Sequence changes in a nanobody designed against a Nocardia YbaB/EbfC protein

The target is a Nocardia protein of the YbaB/EbfC DNA-binding family. The modelled site comprises two helical stretches, a loop lying between them in sequence, and a loop following the second helix.

Target sequence: MSDSDIHPEVQAALDAARDLRHKIADLRERIDAIRARRPSPSGAVIPEVDAMGRLTDLYLAPGTVDRFGCAELISEITAAIRESSADAARQYELLMDSDPWSEEPQAPEAARAEQVS

Starting binder, a 126-residue nanobody: EVQLVESGGGLVQPGGSLRLSCAASGFTFSVYSMSWVRQAPGKGLEWIGRIRSDGSTKYNPSLKSLVTISRDNSKNTLYLQMNSLRAEDTATYYCARGGGGGNPLVLLYLFQFGYWGQGTTVTVSS

In silico complex, binder last:
């Protein structure tokens, strides 16, 4: 078996494997490109969070450190990171949750029971 | 570092029930969908279902009468309840971060690049 005279069935299998690798690589690139930036309640703090939940950047508006006490600044940063993480997770889920099957609502009863408490 | 650790596997008789657990750490568990996937000996990966952060679930239609997925965000733990177990349910069961494993491309992505546990083995035998 040599170069340009590969059996057609073997060549088709090689082409299909290459196409699959390209599709997986494309999905990986889209996921790796996810960045979420949700501002704190005051707007003074804007973190950047990736799909892995990593903090990749943190913006503080000029004067923010002087404007807030220590506890207030920690609260602003924490809130912004939580919201940014939730947004990154939503973007990730849109790419990952492409299930064609319909579903039945099983979880709402469990969640409702926890909320009653 | 993202870690997922499955537990609760073991030997169970046909018709029996078992609850598997998946302990999560290293990420904000409460905001991610989570999935269960299994692999029977000599077989490929089979997606069982997923649960979103709000508790909504989606199941593989062939399994939905047998399984229930739940989560406890306060304990960072994912659960799989299995009932009326059969010999064909013998497999290694994995939890994974993310939904959509019913799509073969997403399942392969999760296998190559995603976050999974080491698995817990369930054997259904007389």
């Amino acid at each position: 078996m040599s170069d340009s005279d590969i059996h057609p069935e073997v060549q088709a299998a090689l082409d299909a494997a290459r196409d699959l690798r390209h599709k997986i690589a494309d999905l990986r690139e889209r996921i790796d490109a996810i960045r979420a930036r949700r501002p704190s309640p005051s707007g003074a703090v804007i973190p950047e969070v990736d799909a892995m939940g990593r903090l990749t950047d943190l913006y503080l508006a000029p004067g923010t450190v002087d404007r807030f006490g220590c506890a207030e600044l920690i609260s602003e940063i924490t809130a912004a990171i939580r919201e940014s993480s939730a947004d990154a997770a939503r973007q990730y889920e849109l790419l990952m949750d492409s299930d064609p099957w319909s579903e039945e609502p099983q979880a709402p009863e469990a969640a409702r029971a926890e909320q009653v408490s | 570092e993202v870690q997922l650790v499955e537990s609760g596997g073991g030997l169970v008789q046909p018709g029996g029930s078992l609850r598997l657990s998946c302990a999560a750490s290293g990420f904000t568990f409460s905001v991610y969908s989570m999935s269960w996937v299994r692999q029977a000996p000599g077989k490929g990966l089979e997606w069982i279902g997923r649960i979103r952060s709000d508790g909504s679930t989606k199941y593989n239609p062939s399994l939905k009468s047998l399984v229930t997925i739940s989560r406890d965000n306060s304990k960072n733990t994912l659960y799989l309840q299995m009932n009326s177990l059969r010999a064909e349910d013998t497999a290694t069961y994995y939890c994974a971060r993310g939904g959509g494993g019913g799509n073969p491309l997403v399942l392969l992505y999760l296998f190559q690049f995603g976050y999974w546990g080491q698995g817990t083995t369930v054997t259904v035998s007389s």

All structures are computed, and each swap's effect is inferred from the predicted interface rather than measured. Residues are numbered sequentially along each chain, not by an antibody scheme. Each step modifies the template, the best design so far.

In step 1, the V31→D variant is predicted to gain affinity and becomes the template. This CDR1 position rests against target A86 and A89 with either side chain. The binder shifts, losing some packing on target E93 and W101, so the contacts do not explain the gain.

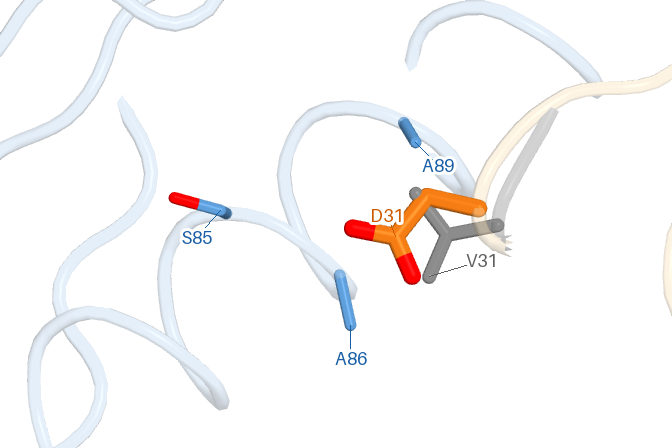
V31→D near target S85, A86 and A89, with the old binder laid onto the new pose (old side chain gray, new orange, target residues blue). The close-ups each come from a single predicted structure, whose polar contacts are dashed; the text goes by what most predictions agree on, which may be fewer bonds.

In step 2, G99→W/F113→Q makes the nanobody bind far worse in the prediction, leaving no reliable pose. In the template's CDR3, G99 grazes target M96 and D97, while F113 lies against target I24 and R28. Tryptophan may not fit in place of glycine, and glutamine gives up an aromatic packing surface; either could be responsible.

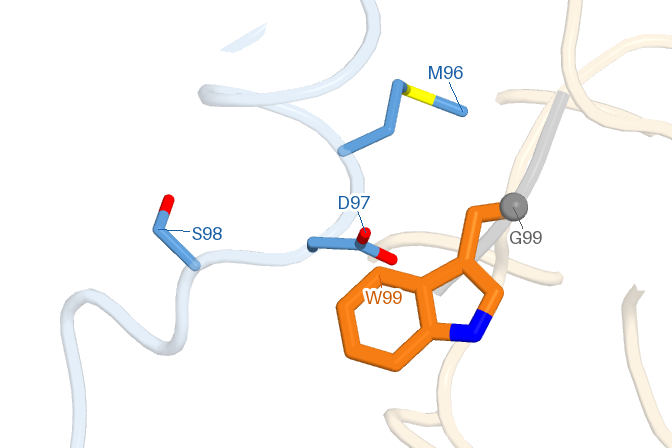
G99→W near target M96, D97 and S98, with the variant laid onto the earlier pose.

Step 3, G99→R/G100→L, is predicted to be strongly affinity-reducing, and the binder cannot be placed with confidence. The template's G100 hydrogen-bonds through its backbone to target D97. Two large side chains may crowd this part of CDR3 or restrict its shape.

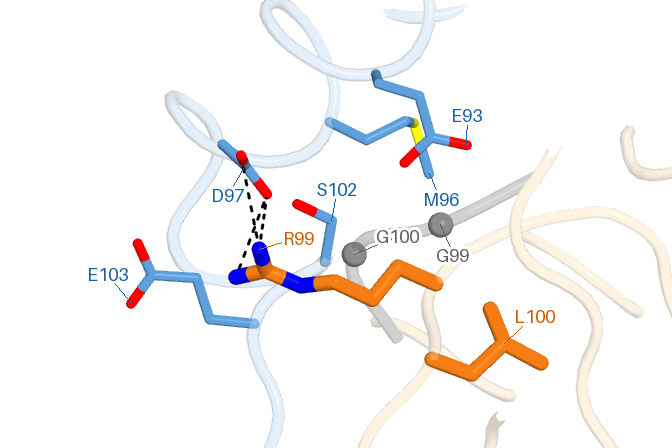
G99→R/G100→L near target E93, M96 and D97.

Judged against the template, R52→K/F113→D in step 4 confers diminished predicted binding. In CDR2, lysine preserves the salt bridge from position 52 to target D97. Binder D113 trades the ring's packing on target I24 and R28 for a salt bridge to R28, and in the shifted pose binder Y32 loses its hydrogen bond to the target A51 backbone. The new charge pair may be a poor substitute for nonpolar contact.

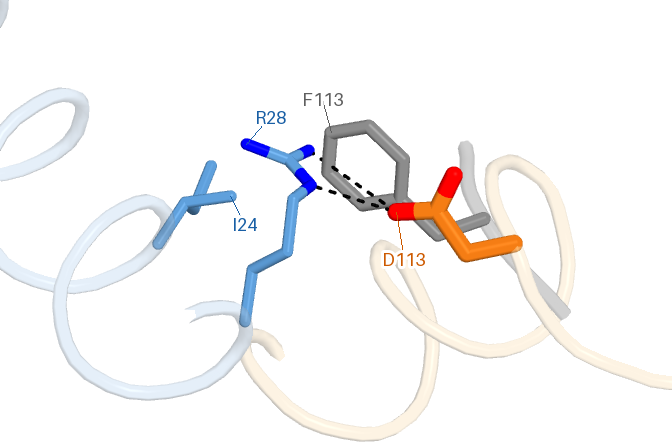
F113→D beside target I24 and R28.

In step 5, the D31→E/Y32→T variant loses predicted affinity. Binder E31 only brushes target A86 and A89, where aspartate packs. Binder T32 meets target Y92 but lacks tyrosine's contact with target A89 and its bond to the A51 backbone, probably for want of reach. The binder moves, bringing framework V2 onto target M52 and N60 onto target W101, apparently without making up the loss.

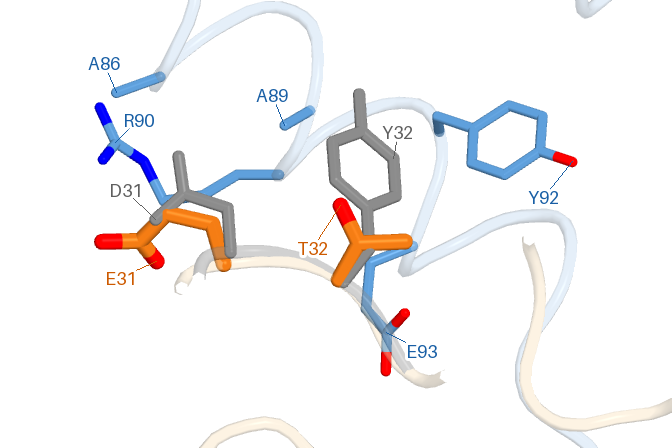
D31→E/Y32→T near target A86, A89 and Y92, with the old binder laid onto the new pose.

In step 6, Y109→Q/L110→R is expected to make binding much worse, and no dependable pose emerges. In the template's CDR3, Y109 spans target L27, R28, I31 and M96, and L110 also contacts M96. Polar and charged replacements probably suit this largely hydrophobic patch poorly.

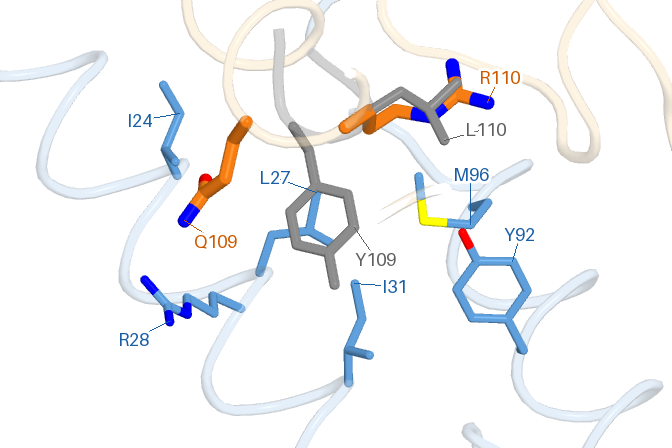
Y109→Q/L110→R among target L27, R28, I31 and M96.

Step 7, G100→M/L110→T, is modelled as roughly affinity-neutral and is not kept. As the pose adjusts, the backbone hydrogen bond from binder position 100 moves from target D97 to the M96 backbone, while the smaller T110 scarcely reaches M96. Glycine thus seems dispensable at 100, although the two swaps could be offsetting each other.

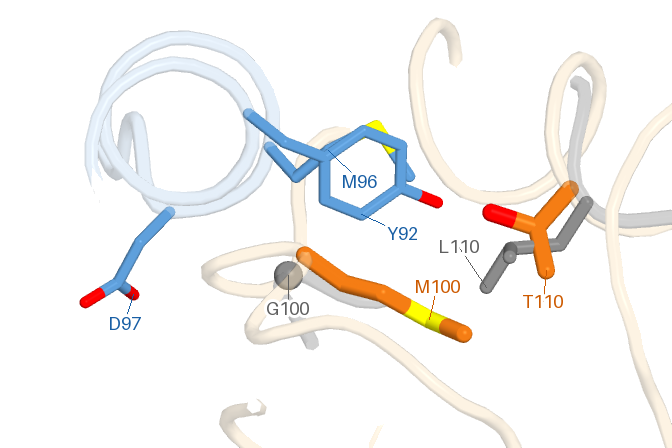
G100→M/L110→T near target Y92, M96 and D97.

Relative to the template, R52→D/Q112→I in step 8 greatly diminishes predicted binding and leaves the pose uncertain. Binder R52 pairs with target D97, so aspartate would put like charges together. That repulsion is the likelier cause, since CDR3 residue Q112 only skims target I24, but the swaps are not tested separately.

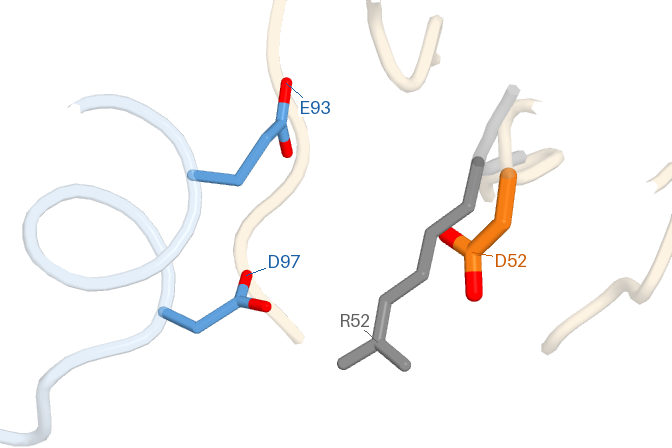
R52→D near target E93 and D97.

In step 9, the R97→L/V106→K variant gains computed affinity, and both CDR3 swaps enter the template. Binder L97 retains the backbone hydrogen bond to target Y92 and adds packing on M52 and Y92, suitable partners for leucine. Binder K106 keeps valine's contact with target M96 and adds a hydrogen bond to the L95 backbone; lysine offers both a nonpolar stem and a donor tip. In the shifted pose, binder Y32 gains target M52, Y109 gains target I24, and D31 leaves target A86. Either swap or both may supply the benefit.

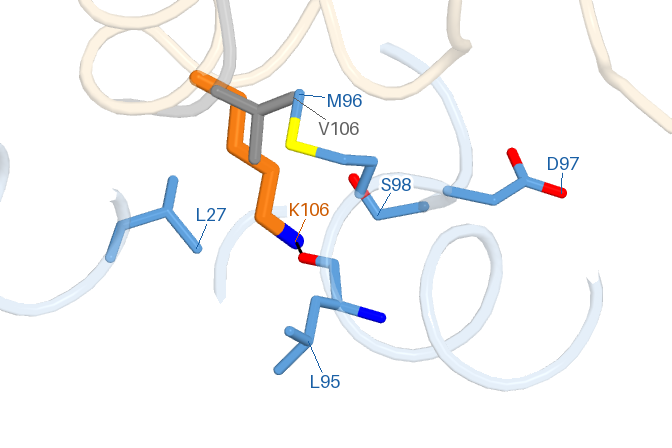
V106→K near target L27, L95 and M96.

In step 10, R52→K leaves the nanobody binding about as well in the model, and the template keeps arginine. The salt bridge to target D97 disappears, with lysine finding no steady partner, while binder L105 picks up target L20. The bridge therefore appears inessential here, which suggests that F113→D drives the loss in step 4.

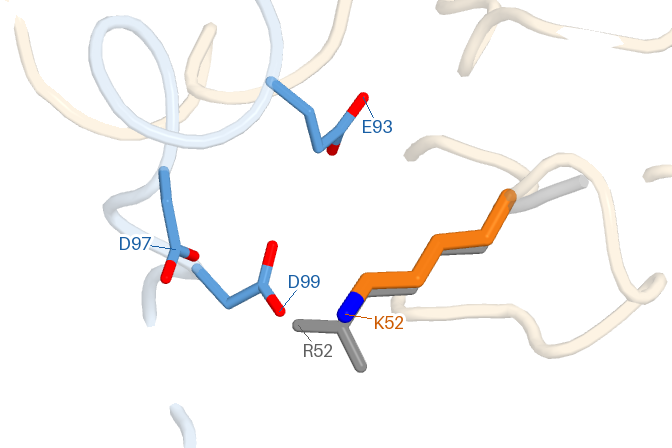
R52→K near target E93, D97 and D99.

Step 11, D31→R/P104→R, is predicted to be affinity-enhancing, and both swaps are carried forward. By now binder D31 forms a salt bridge with target R82 and touches A89; arginine gives up the bridge and lies along target S85, A86 and A89. In CDR3, R104 reaches target L20, whereas proline has no stable contact. Both long side chains add packing, a plausible source of the gain, though neither can be credited alone.

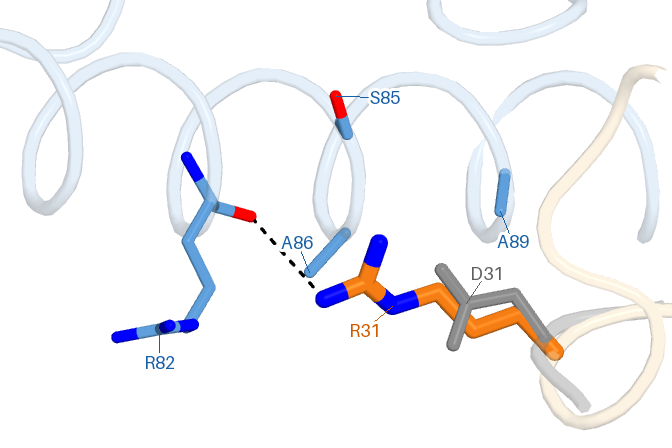
D31→R beside target R82, S85, A86 and A89.

Compared with the template, K106→L/F113→K in step 12 confers weaker predicted binding. Binder L106 contacts target L27 and M96, but its side chain cannot hydrogen-bond to the L95 backbone. Binder K113 leaves target I24 and R28 for a salt bridge with target D32. The pose shifts, and binder L97 loses its packing on target Y92, as does Y115 its bond to target R54. As in step 4, exchanging the ring at 113 for a charge pair accompanies a loss.

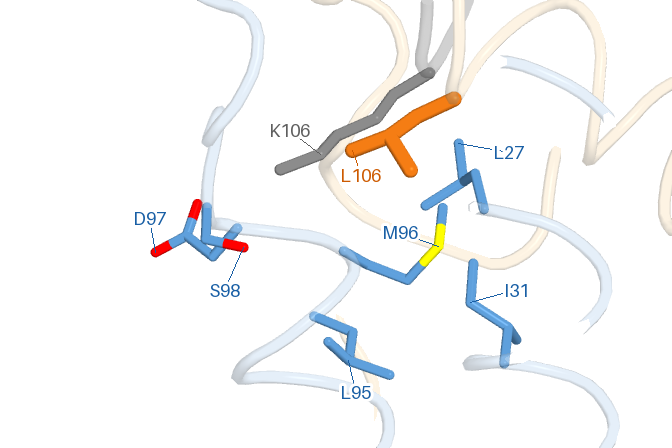
K106→L near target L27, L95 and M96.

In step 13, the L97→R/L110→A variant suffers a large drop in predicted affinity and has no trustworthy pose. The swaps remove one leucine from target M52 and Y92 and another from target M96. Earlier designs accommodate R97, even alongside T110, so alanine may be too small at 110, or the two losses may compound in this template.

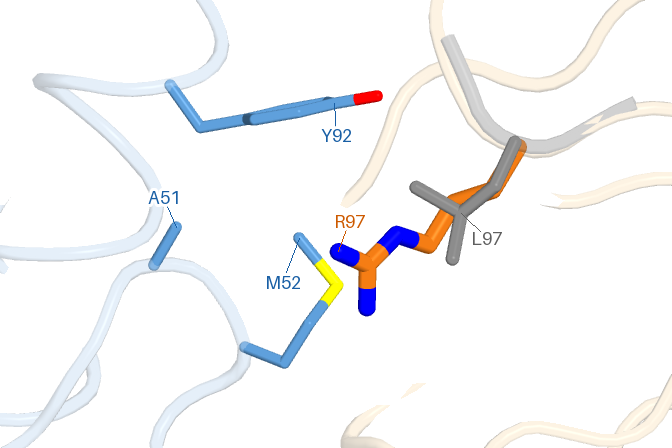
L97→R near target A51, M52 and Y92, with the variant laid onto the earlier pose.

In step 14, G102→M/N103→H makes modelled binding worse. In the template's CDR3, G102 lightly touches target P100 and W101, and N103 grazes target S98. Methionine finds no lasting partner, while histidine hydrogen-bonds to target D99. The binder resettles, with L105 reaching target W101 and K106 bonding to the target S98 backbone, but G100 loses its backbone bond to target M96. That bond may matter more than the added loop contacts.

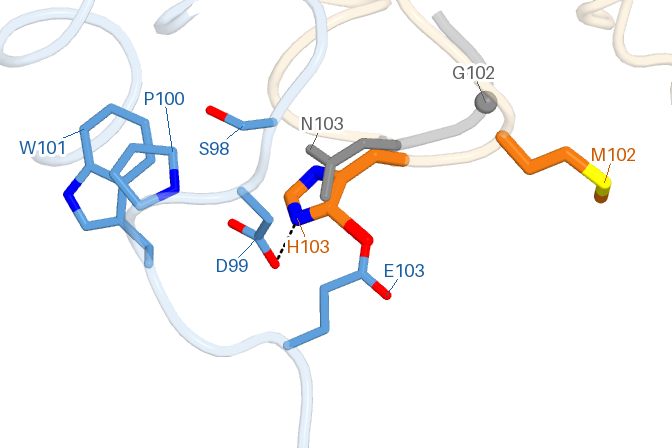
G102→M/N103→H near target S98, D99, P100 and W101.

Step 15, R31→V/L97→R, is computed to be strongly affinity-reducing. Binder V31 keeps only target A86 from arginine's contacts. Binder R97 still touches target M52 and bonds to its backbone, but no longer engages target Y92. In the altered pose, binder V2 and Y32 leave target M52, and G100 loses its bond to target M96. Restoring these two starting residues seems to disturb the wider interface, though their shares are unresolved.

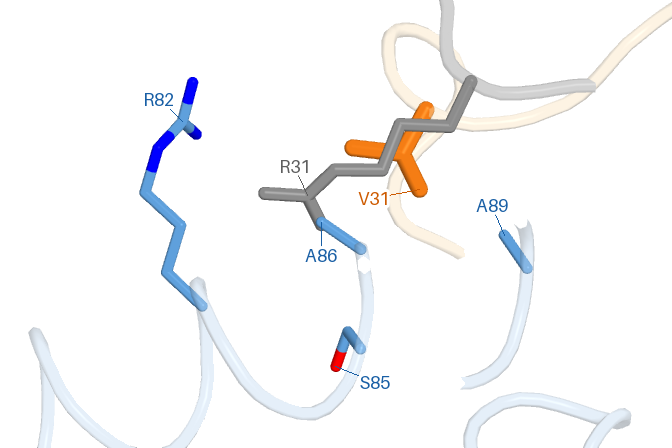
R31→V beside target R82, S85, A86 and A89.

The best design is the template from step 11, which carries V31→R/R97→L/P104→R/V106→K relative to the start. It is predicted to bind far better than the starting nanobody, with a confidently modelled interface.

Final sequence: EVQLVESGGGLVQPGGSLRLSCAASGFTFSRYSMSWVRQAPGKGLEWIGRIRSDGSTKYNPSLKSLVTISRDNSKNTLYLQMNSLRAEDTATYYCALGGGGGNRLKLLYLFQFGYWGQGTTVTVSS

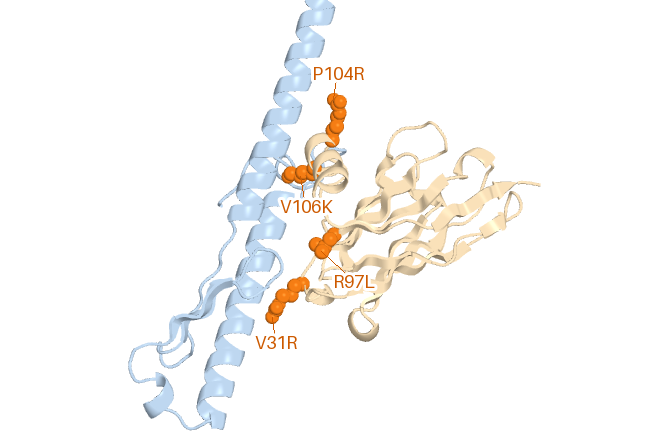
The final complex, with the target pale blue, the binder pale orange and side chains that differ from the start as orange spheres.

The predictions favor a binder whose CDR3 covers the target's nonpolar surfaces: L105, L108, Y109 and F113 along the target helix from L20 to I31, Y109 and L110 on target M96, and L97 against target M52 and Y92. Around this core they favor hydrogen bonds to the target backbone from binder Y32, the main chain at 100 and K106, with long side chains such as arginine at 31 and 104. Either arginine or lysine serves at binder position 52, near target D97.

The predictions disfavor polar or charged replacements for the binder's rings at 32, 109 and 113, bulk at 99, an acid at 52, arginine or alanine at 110, methionine and histidine at 102 and 103, and a return to V31 and R97. Most of these preferences come from paired swaps, so they are firmer for the combinations than for any single position.